# Editing a nanobody against a Streptomyces DUF1349 protein

The target is a DUF1349 domain-containing protein from Streptomyces: MTFEGDYREQYDQAGLYLRLDARNWIKTGVEYVDGHQQLSAVVTRDVSDWNVVPLDRITESPAPVTVEMQREGDHVTIRYGTGGEEPHTLLRLAYFPPGRPAQAGIMCASPDGKGFTARFTGLRLETP

The starting binder is a nanobody of 116 residues: QVQLVESGGGLVQPRGSLRLSCAASGFRVGIAMMSWYRQAPGKEREMVSTIVPFLDLTNYSDSVKGRFTISRDNAKNTVYLHMNSLKPEDTAVYYCNADLRGRRPWGQGTQVTVSS

Computed backbone of the complex, before any changes:
């Protein structure tokens, strides 16, 4: 999935999620923190962990961002691309409980701000 | 400096109701997984309810399903636990907890006592 946003206020964010229930889910996408666009993954299994790539450190033109989540066996692999590139770069590999159906979707939020616009294209859901 | 402050506990009769509040400072409740836990005397602390960030997805322990409701007010930076149909076995200290991306602060707790 490819997306971009006019992020301007703290915690403006857009991305993907994959969930089993309220205590088992993955969110990945862009989050605006302290004036910077960060690409992150939050992986939750009763507790959350978090990893970050500061996008302005790796490129001057991050938008649009492309992200792919791939569930295989007991893990999910997340890859990304910037500037409209294919998602070839590994962001995260995480355990994700097998044997339960999951729901996937897109999300955006402005928890501390007054809102913003995000555009999403190329959403694909493929099953083996 | 991250803080969680619970309030709204007290003494209540069986089948009564209470609303607990958890006021957060130093972070926004909308970016954290927020939970209520409780600990009765002589028992281990147990999860009661959880609300996820960015979604209105909630979870409840089996012992409180249908009686308790967790909610979040982003404008007040506060999480609530609405407790209805209270039973003596709900007597415990109730704690607010946030999972804040590697930090897991706890509140001081608020006592709930259900007795006839």

Numbering runs sequentially along each chain, without an antibody scheme. The target site lies mostly on strands, which carry the aromatic Y11, Y17, W25 and W50, the charged R19, K27 and E31, and the polar S48. Loops add A22, R23, V47, P111 and D112.

Every structure and outcome here is computed, and none is measured. Each trial edits the best design so far, called the parent.

## F54R/L55E

In the binder's CDR2, F54 lies against target Y17, W25, K27 and M107, and L55 against R19. Does predicted binding go up, go down or stay flat after F54R/L55E?

Down, and the variant has no reliable placement on the target. Two charges probably suit this largely aromatic patch less well than two hydrophobic side chains.

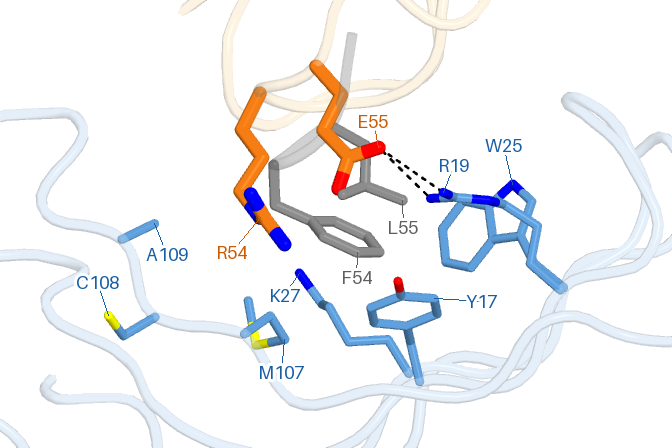
F54R/L55E near target Y17, R19, W25, K27 and M107, with old side chains in gray, new ones in orange and target residues in blue. In every panel, a dashed line is a polar contact in that particular model; only those that persist from model to model count as bonds in the text.

## I31L/R101A

Binder I31, in CDR1, touches target Y11. R101, in CDR3, forms a salt bridge with target E31 and rests on W50, close to the like-charged K27. Were the binder to carry I31L/R101A, how would it fare?

Likely worse than the parent, with an uncertain pose. Alanine is probably too short to cover target W50, though I31L may also contribute.

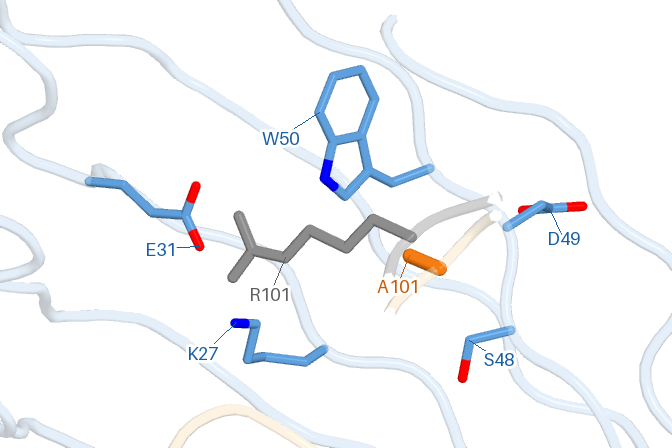
R101A near target K27, E31 and W50.

## R28W/L57S

R28, in CDR1, touches target Y11 and pairs with D112. L57, in CDR2, meets target R19, D21 and A22. Suppose R28W/L57S were introduced: what would happen to binding?

It is predicted to weaken greatly, and no dependable pose emerges. Tryptophan cannot form the salt bridge and serine offers little hydrophobic surface, so either could be responsible.

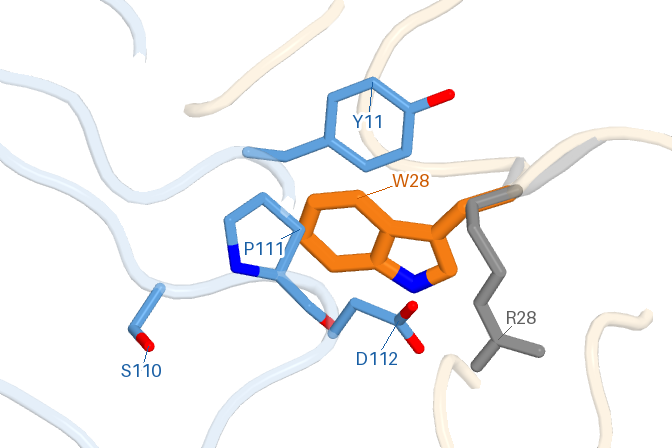
R28W near target Y11, P111 and D112, with the variant laid onto the parent's pose.

## I31L/R101E

The parent still has I31 on target Y11, and R101 on target W50 between K27 and E31. After I31L/R101E, does the binder hold on more or less avidly?

Less avidly, the prediction suggests. Without a trustworthy pose, the effects of reversing the charge and reshaping the CDR1 side chain cannot be separated.

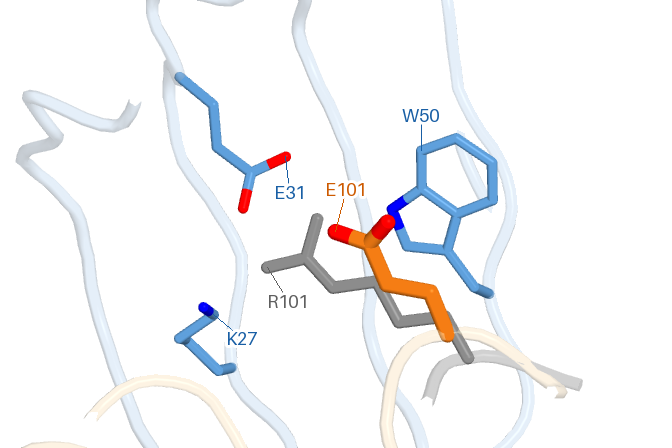
R101E near target K27, E31 and W50.

## L57A/T58I

Binder L57 leans on target R19, D21 and A22, while T58 only grazes A22. Would L57A/T58I make the modelled binding worse or better?

Far better, and both edits carry forward. A57 touches only A22, which I58 still just grazes. Elsewhere, framework Y37 gains a hydrogen bond to target R23, and L55 gains contact with W25 and a backbone hydrogen bond to R19. Binder R28, P53 and F54 let go of target Y11, W25 and Y17, respectively. A smaller residue at 57 may let CDR2 settle differently, although neither edit is tested alone.

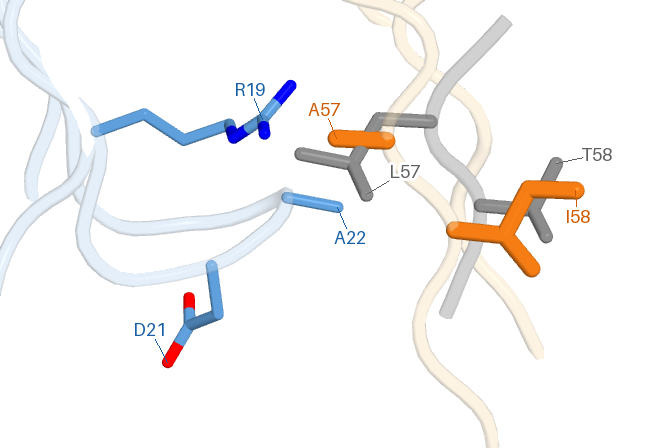
L57A/T58I near target R19, D21 and A22.

## R101E/R103Y

In the new parent, R101 touches target V42 and W50, pairs with E31 and sits near K27. Its CDR3 neighbour R103 makes no lasting contact. In what direction, if any, would R101E/R103Y move predicted binding?

Upward, so this pair is kept too. E101 bridges to target K27 and adds a hydrogen bond to W50 while keeping the packing, though it now sits near the like-charged E31. Y103 stays out of steady contact. Binder M33 also picks up target W25, and T50 picks up A22. The glutamate's new bonds are a plausible cause, but R101E fared worse alongside I31L in the earlier parent, so context seems to matter.

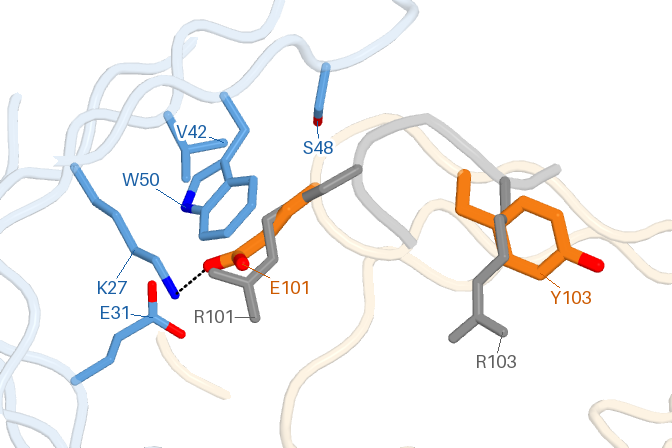
R101E/R103Y near target K27, E31, V42 and W50.

## I31L/R104Y

Binder I31 now touches target Y11 and P111. R104, in CDR3, rests on target V47 and hydrogen-bonds to the S48 backbone. Is predicted binding up, down or flat after I31L/R104Y?

Sharply down, with no convincing pose. The edits alter separate parts of the interface, and no contacts are available to show which matters.

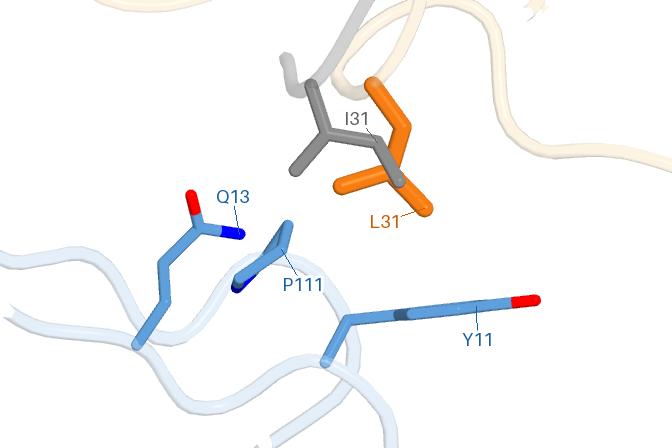
I31L near target Y11, Q13 and P111.

## T50A/L55P

In CDR2, T50 touches target A22 and R23 and hydrogen-bonds to the latter. L55 lies on target Y17 and W25, its backbone bonded to R19. How would a binder carrying T50A/L55P fare?

Likely far worse than the parent. A50 still touches R23 but has no hydroxyl to bond with it. P55 keeps Y17 and the R19 bond, yet trades packing on W25 for R19. Binder M33 and F54 also leave W25, so uncovering that ring may be much of the cost.

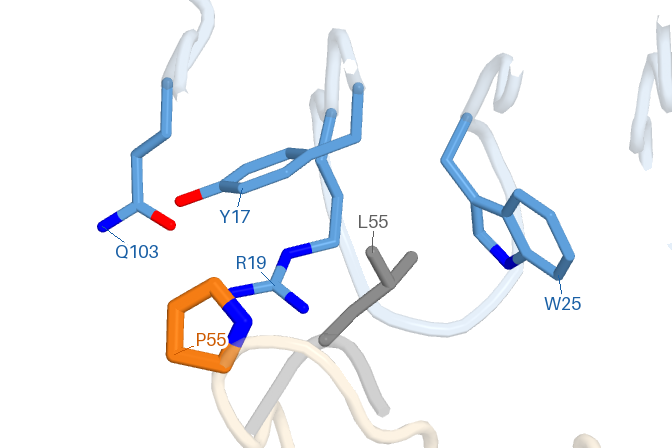
L55P near target Y17, R19 and W25.

## I31L/E101K

Binder I31 sits against target Y11 and P111, while E101 pairs with K27 and hydrogen-bonds to W50. Suppose I31L/E101K were introduced: what would follow?

Probably little change in predicted binding, and the parent stays. L31 keeps only P111. K101 loses the hydrogen bond but pairs with target E31 and still packs on V42 and W50. With both charges nearby on the target, this position can apparently find a partner either way.

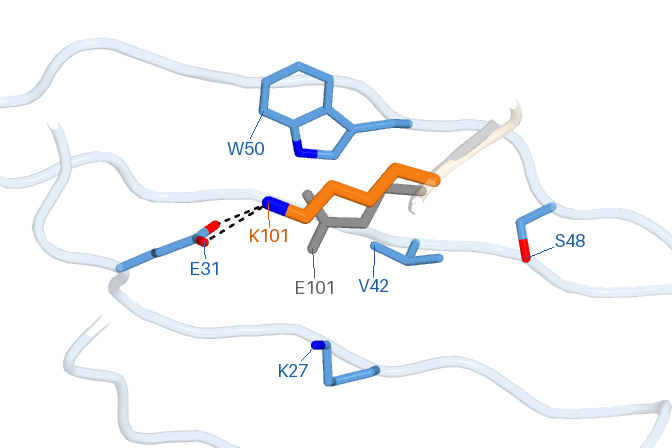
E101K near target K27, E31, V42 and W50.

## E101K/R104Y

Binder E101 engages target K27, V42 and W50, and R104 holds V47 and the S48 backbone. After E101K/R104Y, is binding more or less avid?

Less avid, by the prediction. K101 again switches to target E31, and Y104 reproduces the arginine's contacts, but binder M33 loses W25 and T50 loses A22. Since E101K is tolerated alongside I31L, suspicion leans toward R104Y.

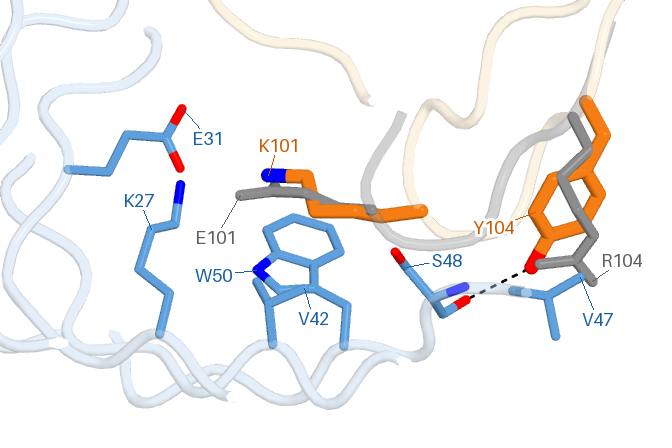
E101K/R104Y near target K27, E31, V47, S48 and W50.

## M33L/L55V

M33, in CDR1, reaches target W25 and T44, while L55 covers Y17 and W25. Would M33L/L55V make the modelled binding worse or better?

Much worse, and the binder cannot be placed with confidence. Both replacements remain hydrophobic but are shorter, so they may fail to reach W25.

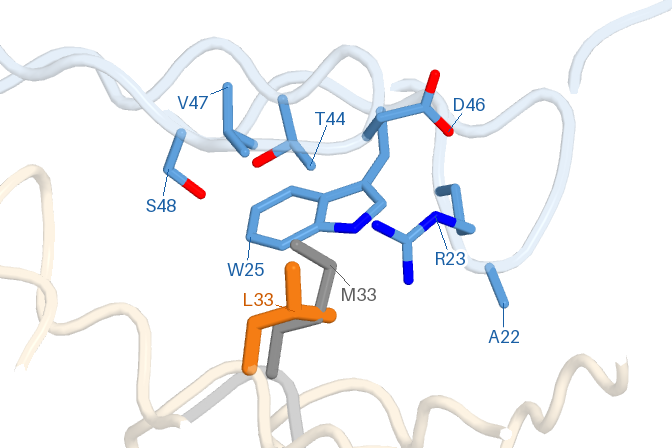
M33L near target W25 and T44.

## D56E/R104Y

D56, in CDR2, just brushes target R19, and R104 contacts V47 and S48. Which way, if any, would D56E/R104Y move predicted binding?

Steeply downward. Both new residues keep the old contacts, and binder E101 loses its hydrogen bond to target W50. So small a change hardly explains the drop, though all three variants containing R104Y fall behind the parent.

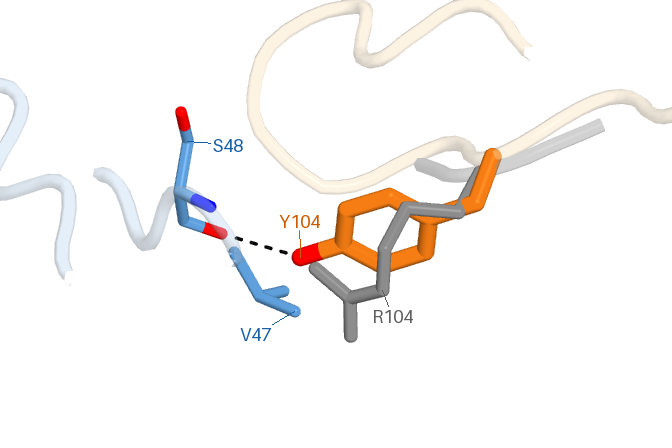
R104Y near target V47 and S48.

## A57F/E101P

Binder A57 sits against target A22, and E101 bonds to K27 and W50. Up, down or flat: where is predicted binding after A57F/E101P?

Far down, without a credible pose. Phenylalanine may crowd A22, while proline cannot make the glutamate's bonds and may distort CDR3.

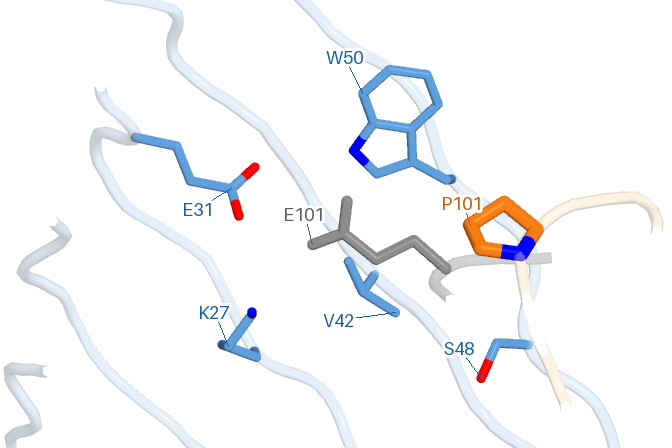
E101P near target K27, E31 and W50.

## T50Q/D99Y

Binder T50 hydrogen-bonds to target R23. D99, in CDR3, bonds to both the backbone and side chain of target S48. Were the binder to carry T50Q/D99Y, how would it compare?

Likely far worse than the parent, with its placement unresolved. Both edits enlarge a compact polar residue, which probably upsets closely spaced hydrogen bonds.

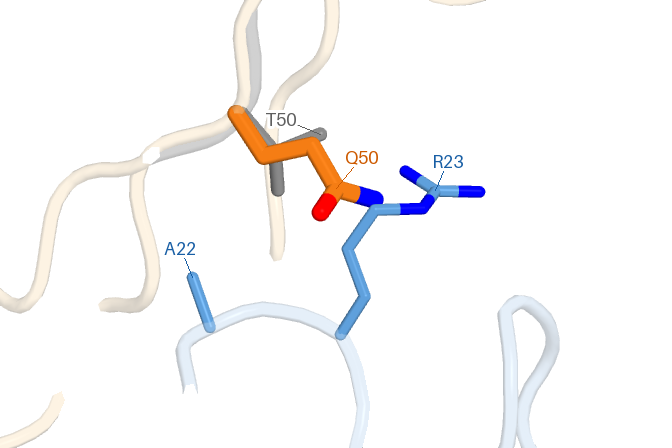
T50Q near target A22 and R23, with the variant laid onto the parent's pose.

## L55W/N59H

L55 packs against target Y17 and W25. N59, also in CDR2, touches target D21 and A22 and bonds to the A22 backbone. Suppose L55W/N59H were introduced: what would binding do?

It is expected to weaken greatly. W55 touches Y17, R19 and W25 but loses the backbone bond to R19, and H59 gives up the asparagine's contacts for R23. Binder M33 and F54 lose W25, and T50 loses A22. The larger rings seem to displace their neighbours.

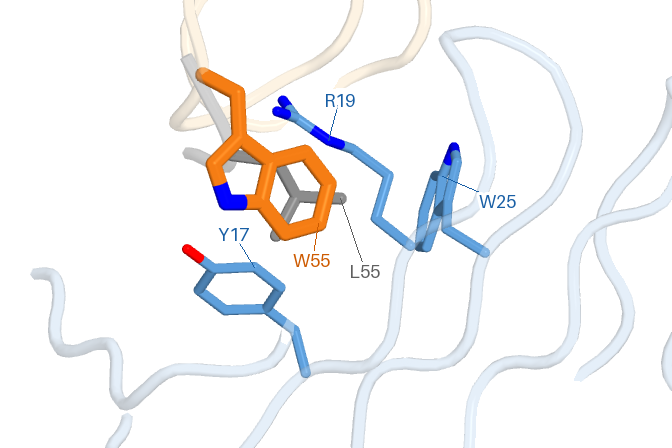
L55W near target Y17, R19 and W25.

## S35E/E101K

S35, in CDR1, hydrogen-bonds to target R23, and E101 pairs with K27. After S35E/E101K, does the binder hold on more or less avidly?

Much less avidly, the prediction indicates. E35 forms a salt bridge with R23, and K101 forms one with target E31 while sitting near the like-charged K27. However, binder T50 loses its bond to R23, M33 loses W25, and R28 loses P111. The longer E35 may disturb the arrangement around R23 by more than its salt bridge repays.

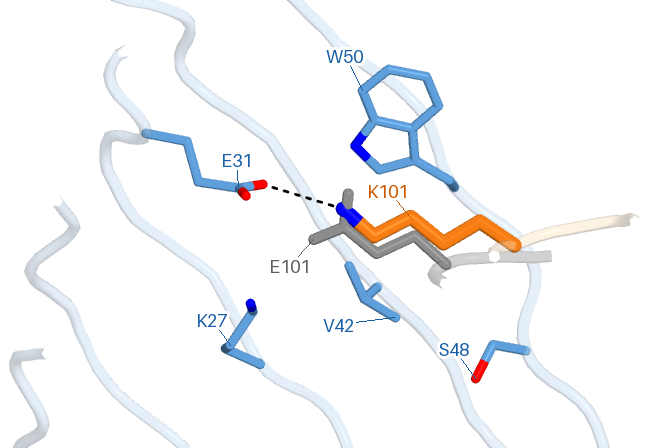
E101K near target K27, E31, V42 and W50.

## T50I/G102L

Binder T50 packs against target A22 and bonds to R23, while G102, in CDR3, barely reaches S48. Would T50I/G102L make the modelled binding worse or better?

Far worse, and no pose is dependable. Isoleucine lacks threonine's hydroxyl, and replacing glycine may restrict the loop's shape.

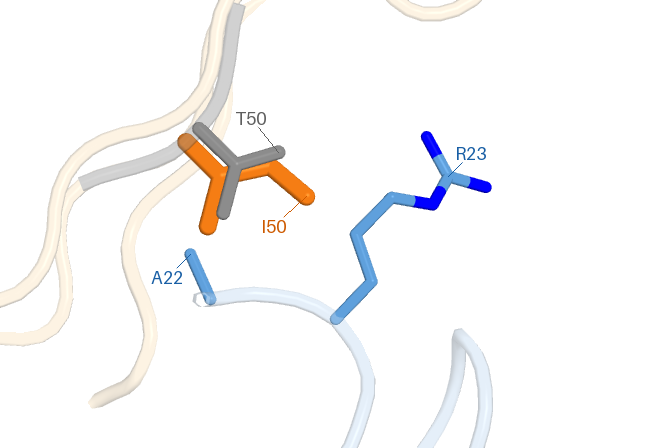
T50I near target A22 and R23.

## What this target wants

The best design carries L57A/T58I/R101E/R103Y: QVQLVESGGGLVQPRGSLRLSCAASGFRVGIAMMSWYRQAPGKEREMVSTIVPFLDAINYSDSVKGRFTISRDNAKNTVYLHMNSLKPEDTAVYYCNADLEGYRPWGQGTQVTVSS

It is predicted to bind far better than the start, with moderate confidence in the modelled interface.

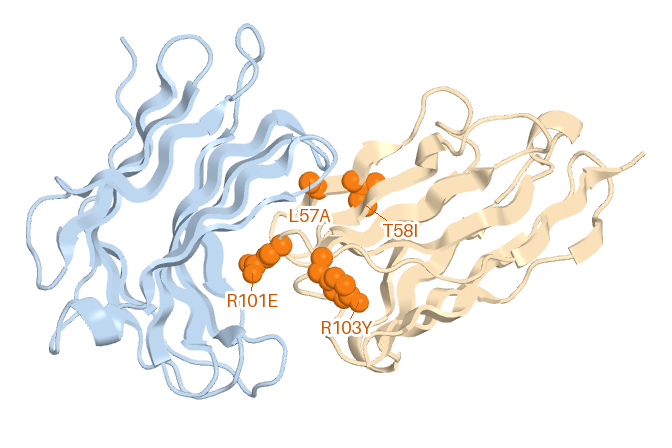
The final complex, with the target in pale blue, the binder in pale orange and the side chains that differ from the start as orange spheres.

Because edits always come in pairs, preferences at single positions remain inferences. The predictions favor hydrophobic cover for target W25 from binder M33, V52, F54 and L55. Around target A22 and R23, they favor a small A57 and the hydrogen bonds of S35, Y37, T50 and N59.

In CDR3, they favor keeping D99 and R104 on target S48. Position 101 suits a long, charged side chain that can lie on target W50 and pair with K27 or E31, and the best design uses glutamate.

The predictions argue against adding charge at 54 and 55, reshaping the residues on W25, replacing T50, enlarging the polar residues at 35, 59 and 99, and putting tyrosine at 104. A new salt bridge or a larger ring appears to offer little when neighbouring contacts are lost with it.